# Editing a minibinder against a Corynebacterium TIGR02569 family protein

The binder covers a patch of helices and loops on its target, a TIGR02569 family protein from Corynebacterium. This surface combines exposed backbone, several aspartates, small side chains such as proline and alanine, and a cluster of larger hydrophobic residues.

Target sequence: MAIIPGHVLTSFNAEGAPLQPLGPAWDNGVRCGTIAIGSAPSHTKWSAGVREKLHVEGLRIARPVRSFDGRLVVGGYRASDFIDGLPQARIDEAVAAALRLDDALAEAKVEVPRLDNDTVFARADRAVWEEHTVGPHGQAVHMDFLGTCVFSGSLPPAITDIVPPVFPRPRGFSAALVLIDGLLAGAVDEGVLERWSHVPDIGFLCERALDYREMVAVQLGNTKSNESSIFESVRALLVS

Starting binder, 78 residues: MEEIRKILDKIYSLIEEVRDKFESGNDEGIEEIYEEIMEKYREFKDFGDEDYIRYVRYLFQEFIIFVAEQKEKMKKKK

Here is the predicted structure of the unmutated complex.
Amino acid sequence: MAIIPGHVLTSFNAEGAPLQPLGPAWDNGVRCGTIAIGSAPSHTKWSAGVREKLHVEGLRIARPVRSFDGRLVVGGYRASDFIDGLPQARIDEAVAAALRLDDALAEAKVEVPRLDNDTVFARADRAVWEEHTVGPHGQAVHMDFLGTCVFSGSLPPAITDIVPPVFPRPRGFSAALVLIDGLLAGAVDEGVLERWSHVPDIGFLCERALDYREMVAVQLGNTKSNESSIFESVRALLVS
Amino acid sequence: MEEIRKILDKIYSLIEEVRDKFESGNDEGIEEIYEEIMEKYREFKDFGDEDYIRYVRYLFQEFIIFVAEQKEKMKKKK
Repeated sequence: MAIIPGHVLTSFNAEGAPLQPLGPAWDNGVRCGTIAIGSAPSHTKWSAGVREKLHVEGLRIARPVRSFDGRLVVGGYRASDFIDGLPQARIDEAVAAALRLDDALAEAKVEVPRLDNDTVFARADRAVWEEHTVGPHGQAVHMDFLGTCVFSGSLPPAITDIVPPVFPRPRGFSAALVLIDGLLAGAVDEGVLERWSHVPDIGFLCERALDYREMVAVQLGNTKSNESSIFESVRALLVS
Repeated sequence: MEEIRKILDKIYSLIEEVRDKFESGNDEGIEEIYEEIMEKYREFKDFGDEDYIRYVRYLFQEFIIFVAEQKEKMKKKK
């Protein structure tokens, strides 16, 4: 269980509540009563600003929680309203919700933040789009929708965070990442690609998403043959 | 760093062990392996590079989703 400093708990008015460990959708943080507390990544303030205001039909979004003195980040930690749910292999529902999220982000004209982006993820993001023009309708998208997604019964999907790209991306890229992540996880069969083949440019977007994940995996992942095999297998499914 | 890489390699190995177990229809010991992954991740998180922390978190979420699907499949067969 992550140890949260006492002054952080005090700042988010979470002293005295039992601490319950949370999984990776919550950055392996802790639940304290009605809130979740976890590490604050560099995009925390941008994400909080978006999640505070954005409403998307069919998608629950964890709202940011400020400290008693109004701060979003305390001691390297952030807080959000806790949303009941666990990760599940409900990939088609996640794809649909990601498409709605992209629509809402475009409608609200949410801008991509300018962050210090010298990470492996930022470099892969830039690289897979370097030879492609995004066009005048580039927008903010969620680079890790499935990674932040939880489900509870018949309730709509929920996301705990929104992770920005380094530059505006095409409508639907959030959903392409969900499709690719679902396939890479072994959580859905190849039939998912046909079911969503009507989404504009989805084949091309999935190629960008797969290259992105593969570039990151080459740098950070297990270099054993098994990992290379899964990327090769998924790429074969994307035969244009 | 070499020590960080050893922890990562252990995490990756444990994840693959669970995948192999489910592919062979074996769900014994899954919870124990999951707890071991969590303990290794907590060790790693305090000293790990931001890139590796983010990547391991990504892999862990995918792993949980996979396990949830496999458990649902086994439930329906019972």

Helix 3 of the binder forms most of the starting interface, stretching from target Val120 and Phe121 to target Ala89. Helix 1 lies beside target Gly221 and Asn222, while helix 2 faces target Met1 and Asn28.

Every structure here, like every gain, loss or tie, is computed rather than measured. Each mutant is made from and compared with the incumbent, the best design so far, and its edits carry forward only if it ranks higher.

## 1. Arg42 to Phe

With binder Arg42 changed to Phe in helix 2, computed binding goes up. Arginine touches target Met1, whereas the ring lies against both Met1 and Ala2. These nonpolar residues probably suit an aromatic neighbour better than a charged one. This mutant becomes the incumbent.

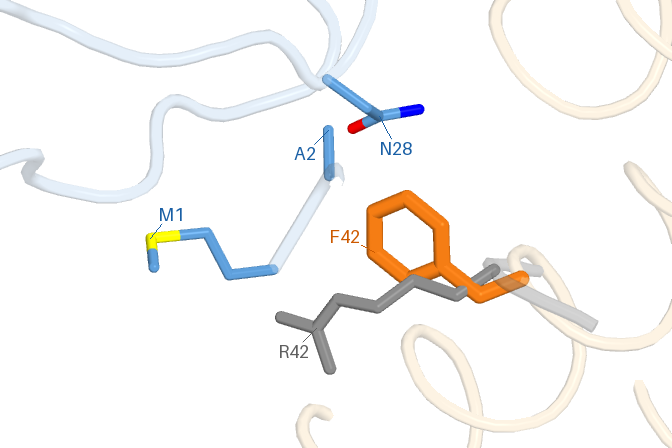
Binder Arg42 (gray) to Phe (orange), with target Met1, Ala2 and Asn28 in blue. Dashes in these pictures mark polar contacts in a single prediction; the text goes by what most predictions agree on, which may be fewer bonds.

## 2. Tyr41 to Trp, Ile65 to Val

The mutant combining Tyr41 to Trp in helix 2 with Ile65 to Val in helix 3 underperforms in silico. Tryptophan adds a hydrogen bond to target Asn28, but binder Met38 loses contact with that residue. The shorter valine keeps target Gln88 and Ala89 while giving up Pro87 and Leu146. Either edit could be responsible.

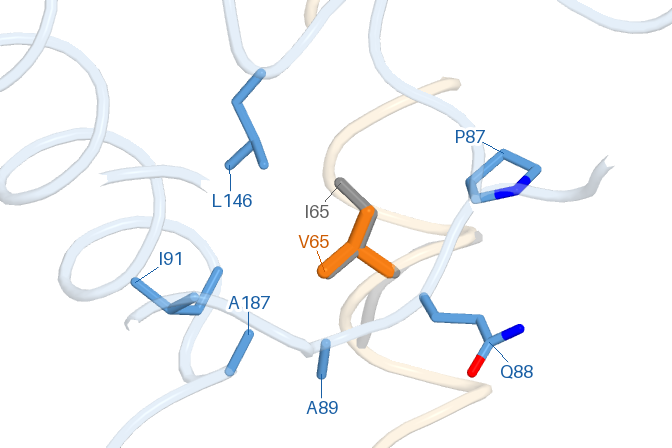
Binder Ile65 to Val, with target Pro87, Gln88, Ala89 and Leu146.

## 3. Glu69 to Tyr

Changing binder Glu69 to Tyr, late in helix 3, leaves computed binding about level. Glutamate touches only target Ala89, and the ring extends across Gly186, Ala187 and Val188 as well. Covering more of this loop brings no evident benefit by itself.

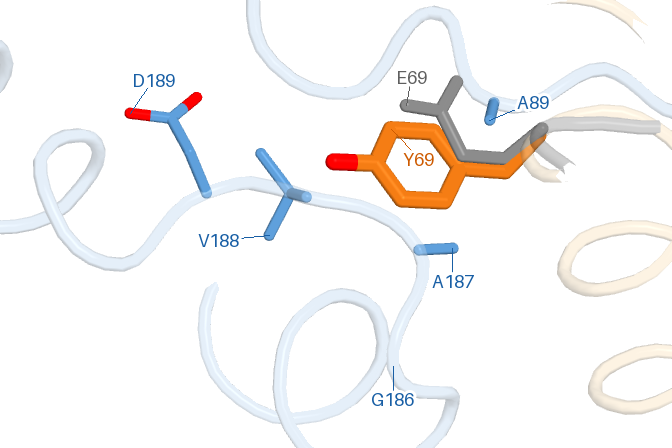
Binder Glu69 to Tyr, with target Ala89 and Gly186 through Asp189.

## 4. Glu62 to Leu

Binder Glu62 to Leu, midway along helix 3, ranks about the same as the incumbent. Leucine stays against target Ala185 and removes a negative charge near target Asp181, while binder Tyr58 gains a hydrogen bond to target Arg213. Both changes look helpful, so the contacts do not explain the tie.

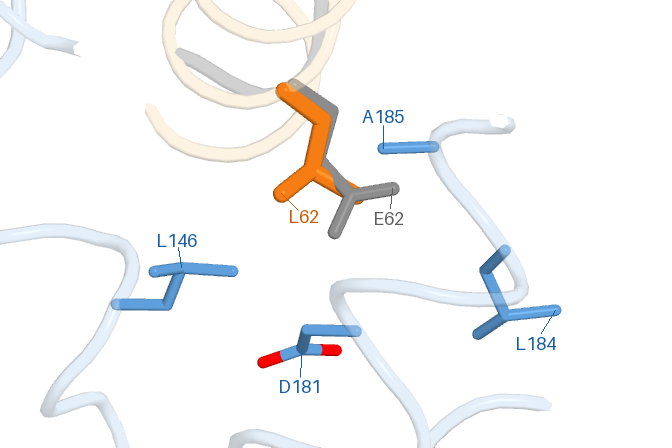
Binder Glu62 to Leu, with target Leu146, Asp181, Leu184 and Ala185.

## 5. Tyr41 to Trp

With Tyr41 to Trp alone, the design is expected to be a weaker binder. The indole again hydrogen-bonds to target Asn28, and binder Met38 again loses its contact there, suggesting that the larger ring disturbs the fit of helix 2. New polar contacts elsewhere, including a salt bridge from binder Arg54 to target Asp144, do not compensate.

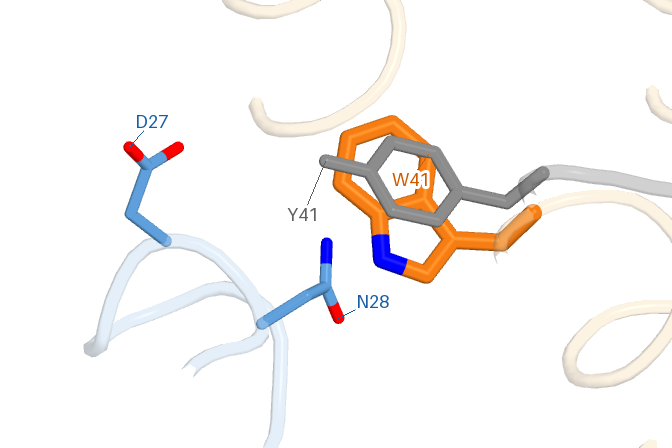
Binder Tyr41 to Trp, beside target Asp27 and Asn28.

## 6. Phe60 to Met, Glu69 to Tyr

When helix 3 takes both Phe60 to Met and Glu69 to Tyr, the modelled interface improves. Methionine replaces the ring against target Pro24, and tyrosine again adds target Gly186 through Val188. Binder Arg57 shifts from target Pro24 and Asp144 to Asn28.

Since Tyr69 alone is neutral, the gain appears to need Met60, either independently or together with Tyr69. Its flexible chain may fit the proline more easily. Both edits join Phe42 in the incumbent.

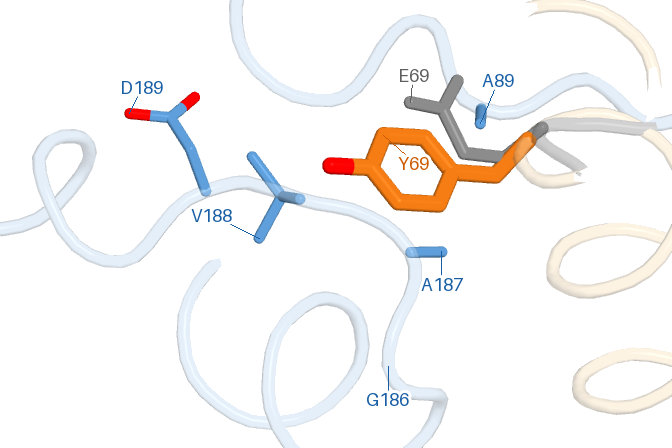
Binder Glu69 to Tyr, near target Ala89, Gly186, Ala187 and Val188.

## 7. Asp49 to Asn, Ile65 to Val

Pairing binder Asp49 to Asn with Ile65 to Val makes little difference in silico. Position 49 sits in a loop, where neither side chain holds a lasting target contact. Valine retains target Ala89 and loses Gln88 and Leu146, so some packing here seems dispensable, although a new hydrogen bond from binder Tyr12 to target Glu227 may offset the loss.

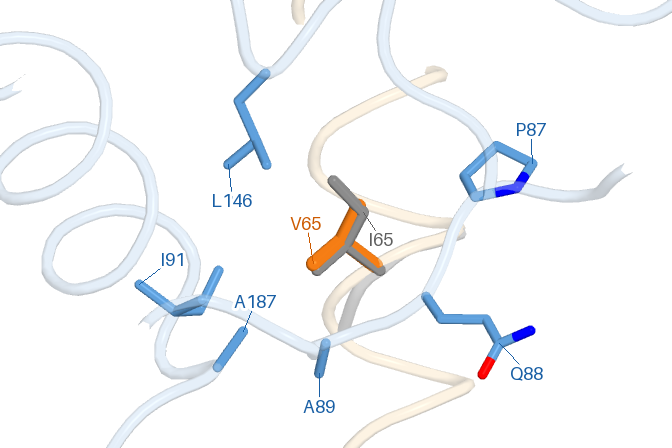
Binder Ile65 to Val, near target Gln88, Ala89 and Leu146.

## 8. Tyr41 to Lys, Tyr52 to Leu

With binder Tyr41 to Lys and Tyr52 to Leu, computed binding goes down sharply. Lysine still meets target Asn28, and leucine, early in helix 3, still meets target Leu220. However, binder Met38 and Arg57 both leave Asn28, and binder Lys45 loses its hydrogen bond to target Ser39. One or both tyrosines may support the surrounding interface, but their effects cannot be separated here.

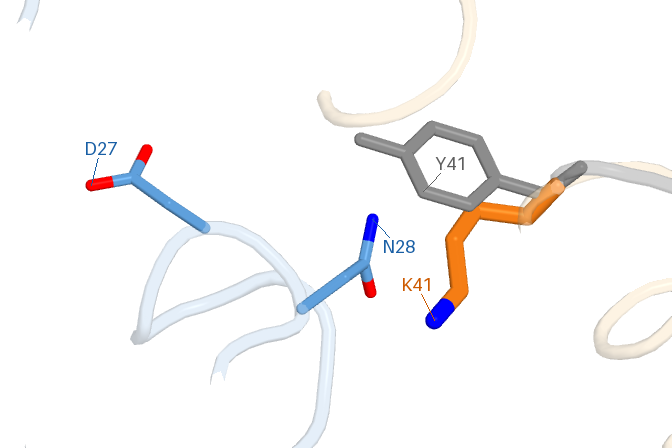
Binder Tyr41 to Lys, beside target Asp27 and Asn28.

## 9. Leu8 to Phe, Tyr41 to Trp

Binder Leu8 to Phe plus Tyr41 to Trp ranks alongside the incumbent. On helix 1, phenylalanine reaches target Gly221 and Asn222, where leucine has no consistent contact. Tryptophan stays against target Asn28, this time without binder Met38 losing contact. Phe8 may offset a cost of Trp41, but the incumbent has also changed since mutant 5.

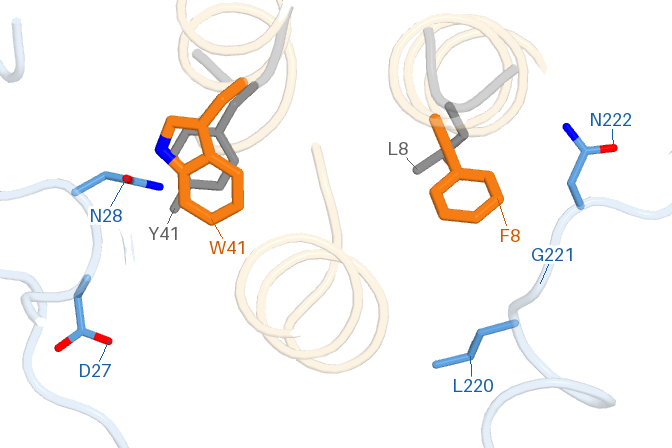
Binder Tyr41 to Trp and Leu8 to Phe, with target Asp27, Asn28 and Leu220 through Asn222.

## 10. Asp9 to Asn

Changing binder Asp9 to Asn in helix 1 has no clear effect on computed binding. Aspartate only grazes target Asn222, whereas the amide hydrogen-bonds to it. Such a bond may gain little because it competes with water.

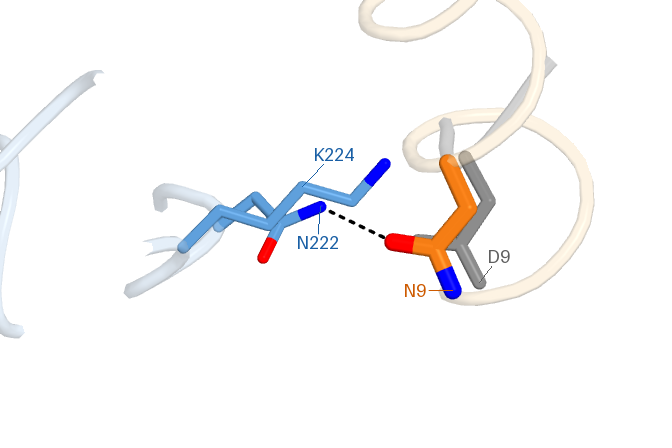
Binder Asp9 to Asn, with target Asn222 and Lys224.

## 11. Lys6 to Arg, Glu62 to Leu

Binder Lys6 to Arg with Glu62 to Leu roughly matches the incumbent in silico. Neither residue at position 6, in helix 1, engages the target steadily. Leucine removes the like charge near target Asp181, but also gives up packing there and a hydrogen bond to the backbone of target Ala185. Neither mutant containing Leu62 suggests that this repulsion limits the design.

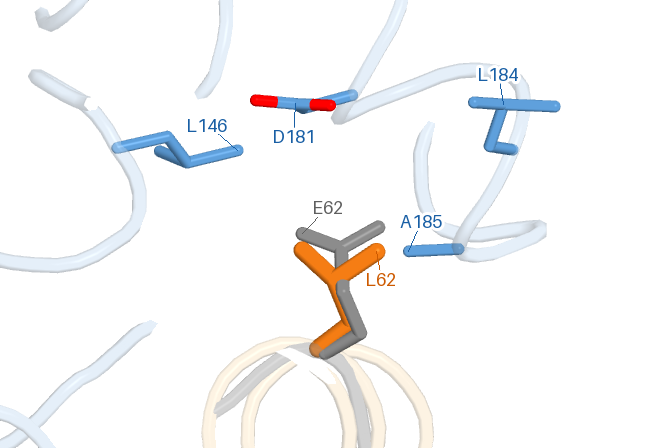
Binder Glu62 to Leu, near target Asp181 and Ala185.

## 12. Arg19 to Phe, Tyr69 to Leu

After binder Arg19 to Phe and Tyr69 to Leu, computed binding holds about steady. Phenylalanine, in helix 1, cannot make arginine's hydrogen bond to the backbone of target Ala185 and finds no lasting substitute. Leucine keeps target Ala89 and Ala187 but loses Gly186 and Val188. The lost contacts may be minor, or balanced by binder Arg57 returning to target Pro24 and Asp144.

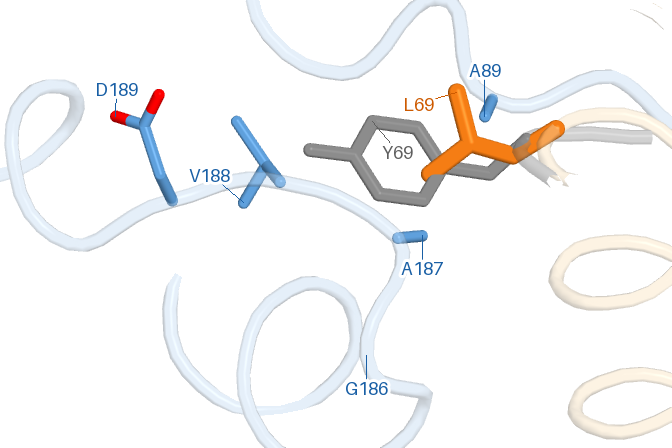
Binder Tyr69 to Leu, with target Ala89 and Gly186 through Asp189.

## 13. Tyr12 to Lys

Binder Tyr12 to Lys, in helix 1, ranks neither clearly higher nor lower. Tyrosine hydrogen-bonds to the backbone of target Leu220 and rests against Gly221 and Asn222. Lysine instead bonds to the Gly221 backbone and forms a salt bridge with target Glu227, apparently an even exchange.

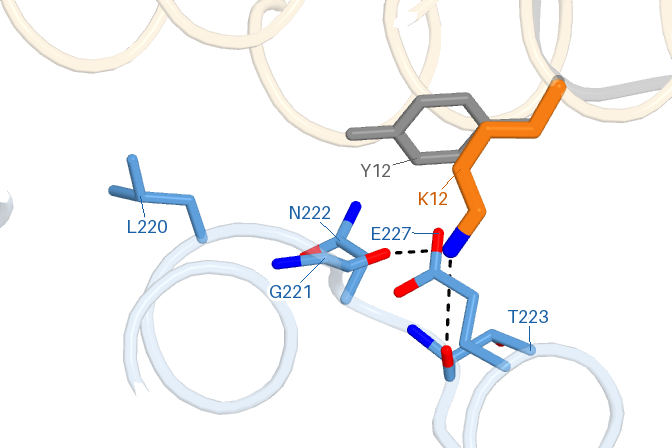
Binder Tyr12 to Lys, with target Leu220, Gly221, Asn222 and Glu227.

## 14. Gln61 to Ala

Trimming binder Gln61 to Ala in helix 3 leaves the ranking essentially unchanged. Glutamine hydrogen-bonds to the backbone of target Leu146, Gly147 and Cys149 and touches Pro24 and Pro87. Alanine keeps only Pro24. The contacts do not explain this tolerance, though the cost of burying a polar amide may cancel much of its benefit.

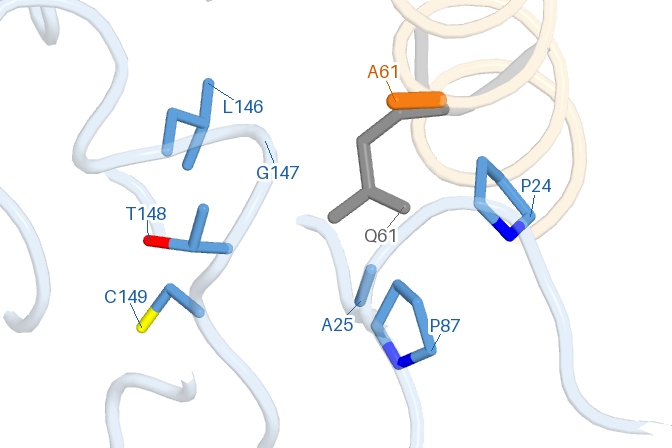
Binder Gln61 to Ala, with target Pro24, Pro87 and Leu146 through Cys149.

## 15. Arg57 to Gln, Ala68 to Ile

With Arg57 to Gln and Ala68 to Ile in helix 3, the mutant is expected to bind about as well as the incumbent. Glutamine trades the salt bridge with target Asp27 for a hydrogen bond to its backbone. Isoleucine settles against target Gln88, which alanine hardly reaches. The effects may be small or may cancel.

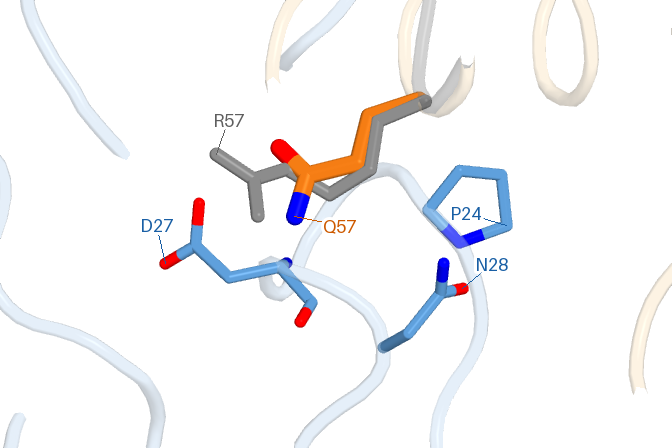
Binder Arg57 to Gln, with target Pro24, Asp27 and Asn28.

## 16. Tyr41 to Thr

When binder Tyr41 changes to Thr, the modelled interface deteriorates. The short side chain scarcely reaches target Asn28, against which the ring rests, and binder Lys45 loses its hydrogen bond to target Ser39. Binder Tyr12 and Tyr55 gain hydrogen bonds to target Glu227, but these apparently cannot make up for a looser helix 2.

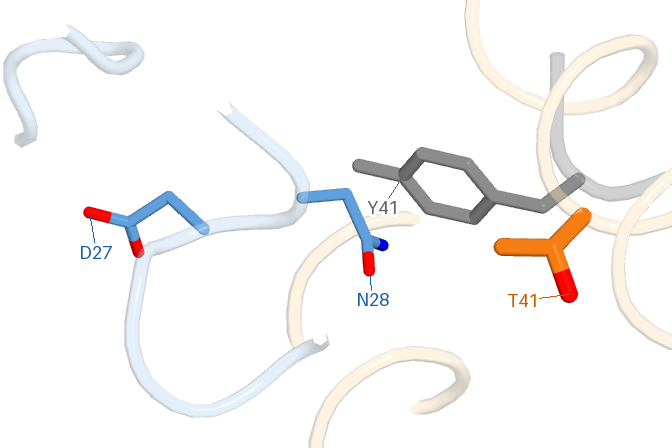
Binder Tyr41 to Thr, beside target Asp27 and Asn28.

## 17. Arg54 to Ile, Ile64 to Lys

Binder Arg54 to Ile and Ile64 to Lys, both in helix 3, are together about neutral in silico. Position 54 still touches target Phe121, and position 64 still touches target Pro24 and Pro87. The hydrocarbon portions of arginine and lysine can plausibly serve much as isoleucine does at these sites.

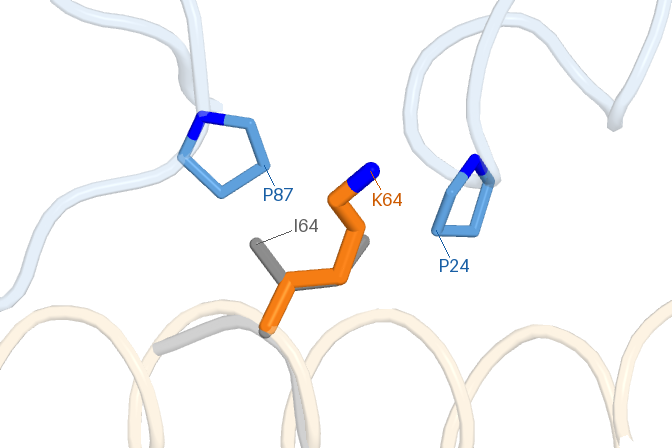
Binder Ile64 to Lys, with target Pro24 and Pro87.

## The resulting design

The best design is mutant 6, which carries Arg42 to Phe, Phe60 to Met and Glu69 to Tyr. It ranks far higher than the start, and its interface is predicted with confidence.

Final sequence: MEEIRKILDKIYSLIEEVRDKFESGNDEGIEEIYEEIMEKYFEFKDFGDEDYIRYVRYLMQEFIIFVAYQKEKMKKKK

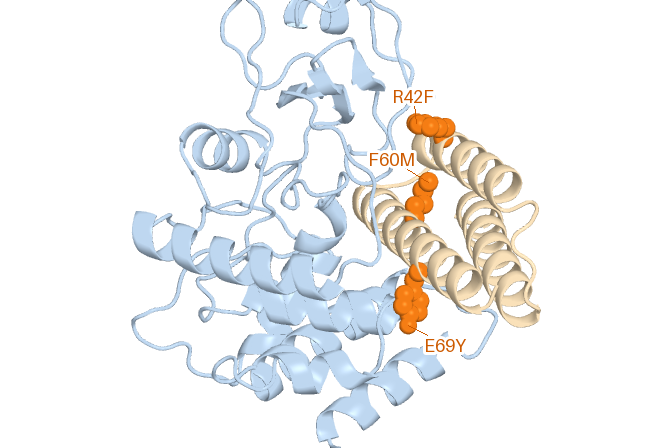
The final complex, with the target pale blue, the binder pale orange, and binder Phe42, Met60 and Tyr69 as orange spheres.

## What this target wants from a binder

The predictions favor a binder that lays helix 3 across the site. Binder Asp51 meets target Thr119 and Val120, binder Tyr55 sits among target Phe121, Val216 and Leu220, and binder Tyr58 hydrogen-bonds to target Asp181. These positions are never edited, so their importance is inferred from contacts alone.

The favored edits put largely nonpolar side chains against nonpolar target surface: binder Phe42 on target Met1 and Ala2, and binder Met60 on target Pro24, combined with binder Tyr69 over the target's Gly186 to Val188 loop.

At binder position 41, the predictions favor keeping tyrosine against target Asn28. Trp and Thr each rank lower as single edits, and Lys paired with Tyr52 to Leu ranks far lower, so retaining binder Tyr52 is also prudent. Every lower-ranking mutant loses the contact of binder Met38 with target Asn28, that of binder Lys45 with target Ser39, or both, which argues against disturbing this face of helix 2.

Binder positions 9, 12, 61 and 62 tolerate the single edits tried. An extra hydrogen bond, a new salt bridge or the removal of a like charge there is not enough to raise computed binding.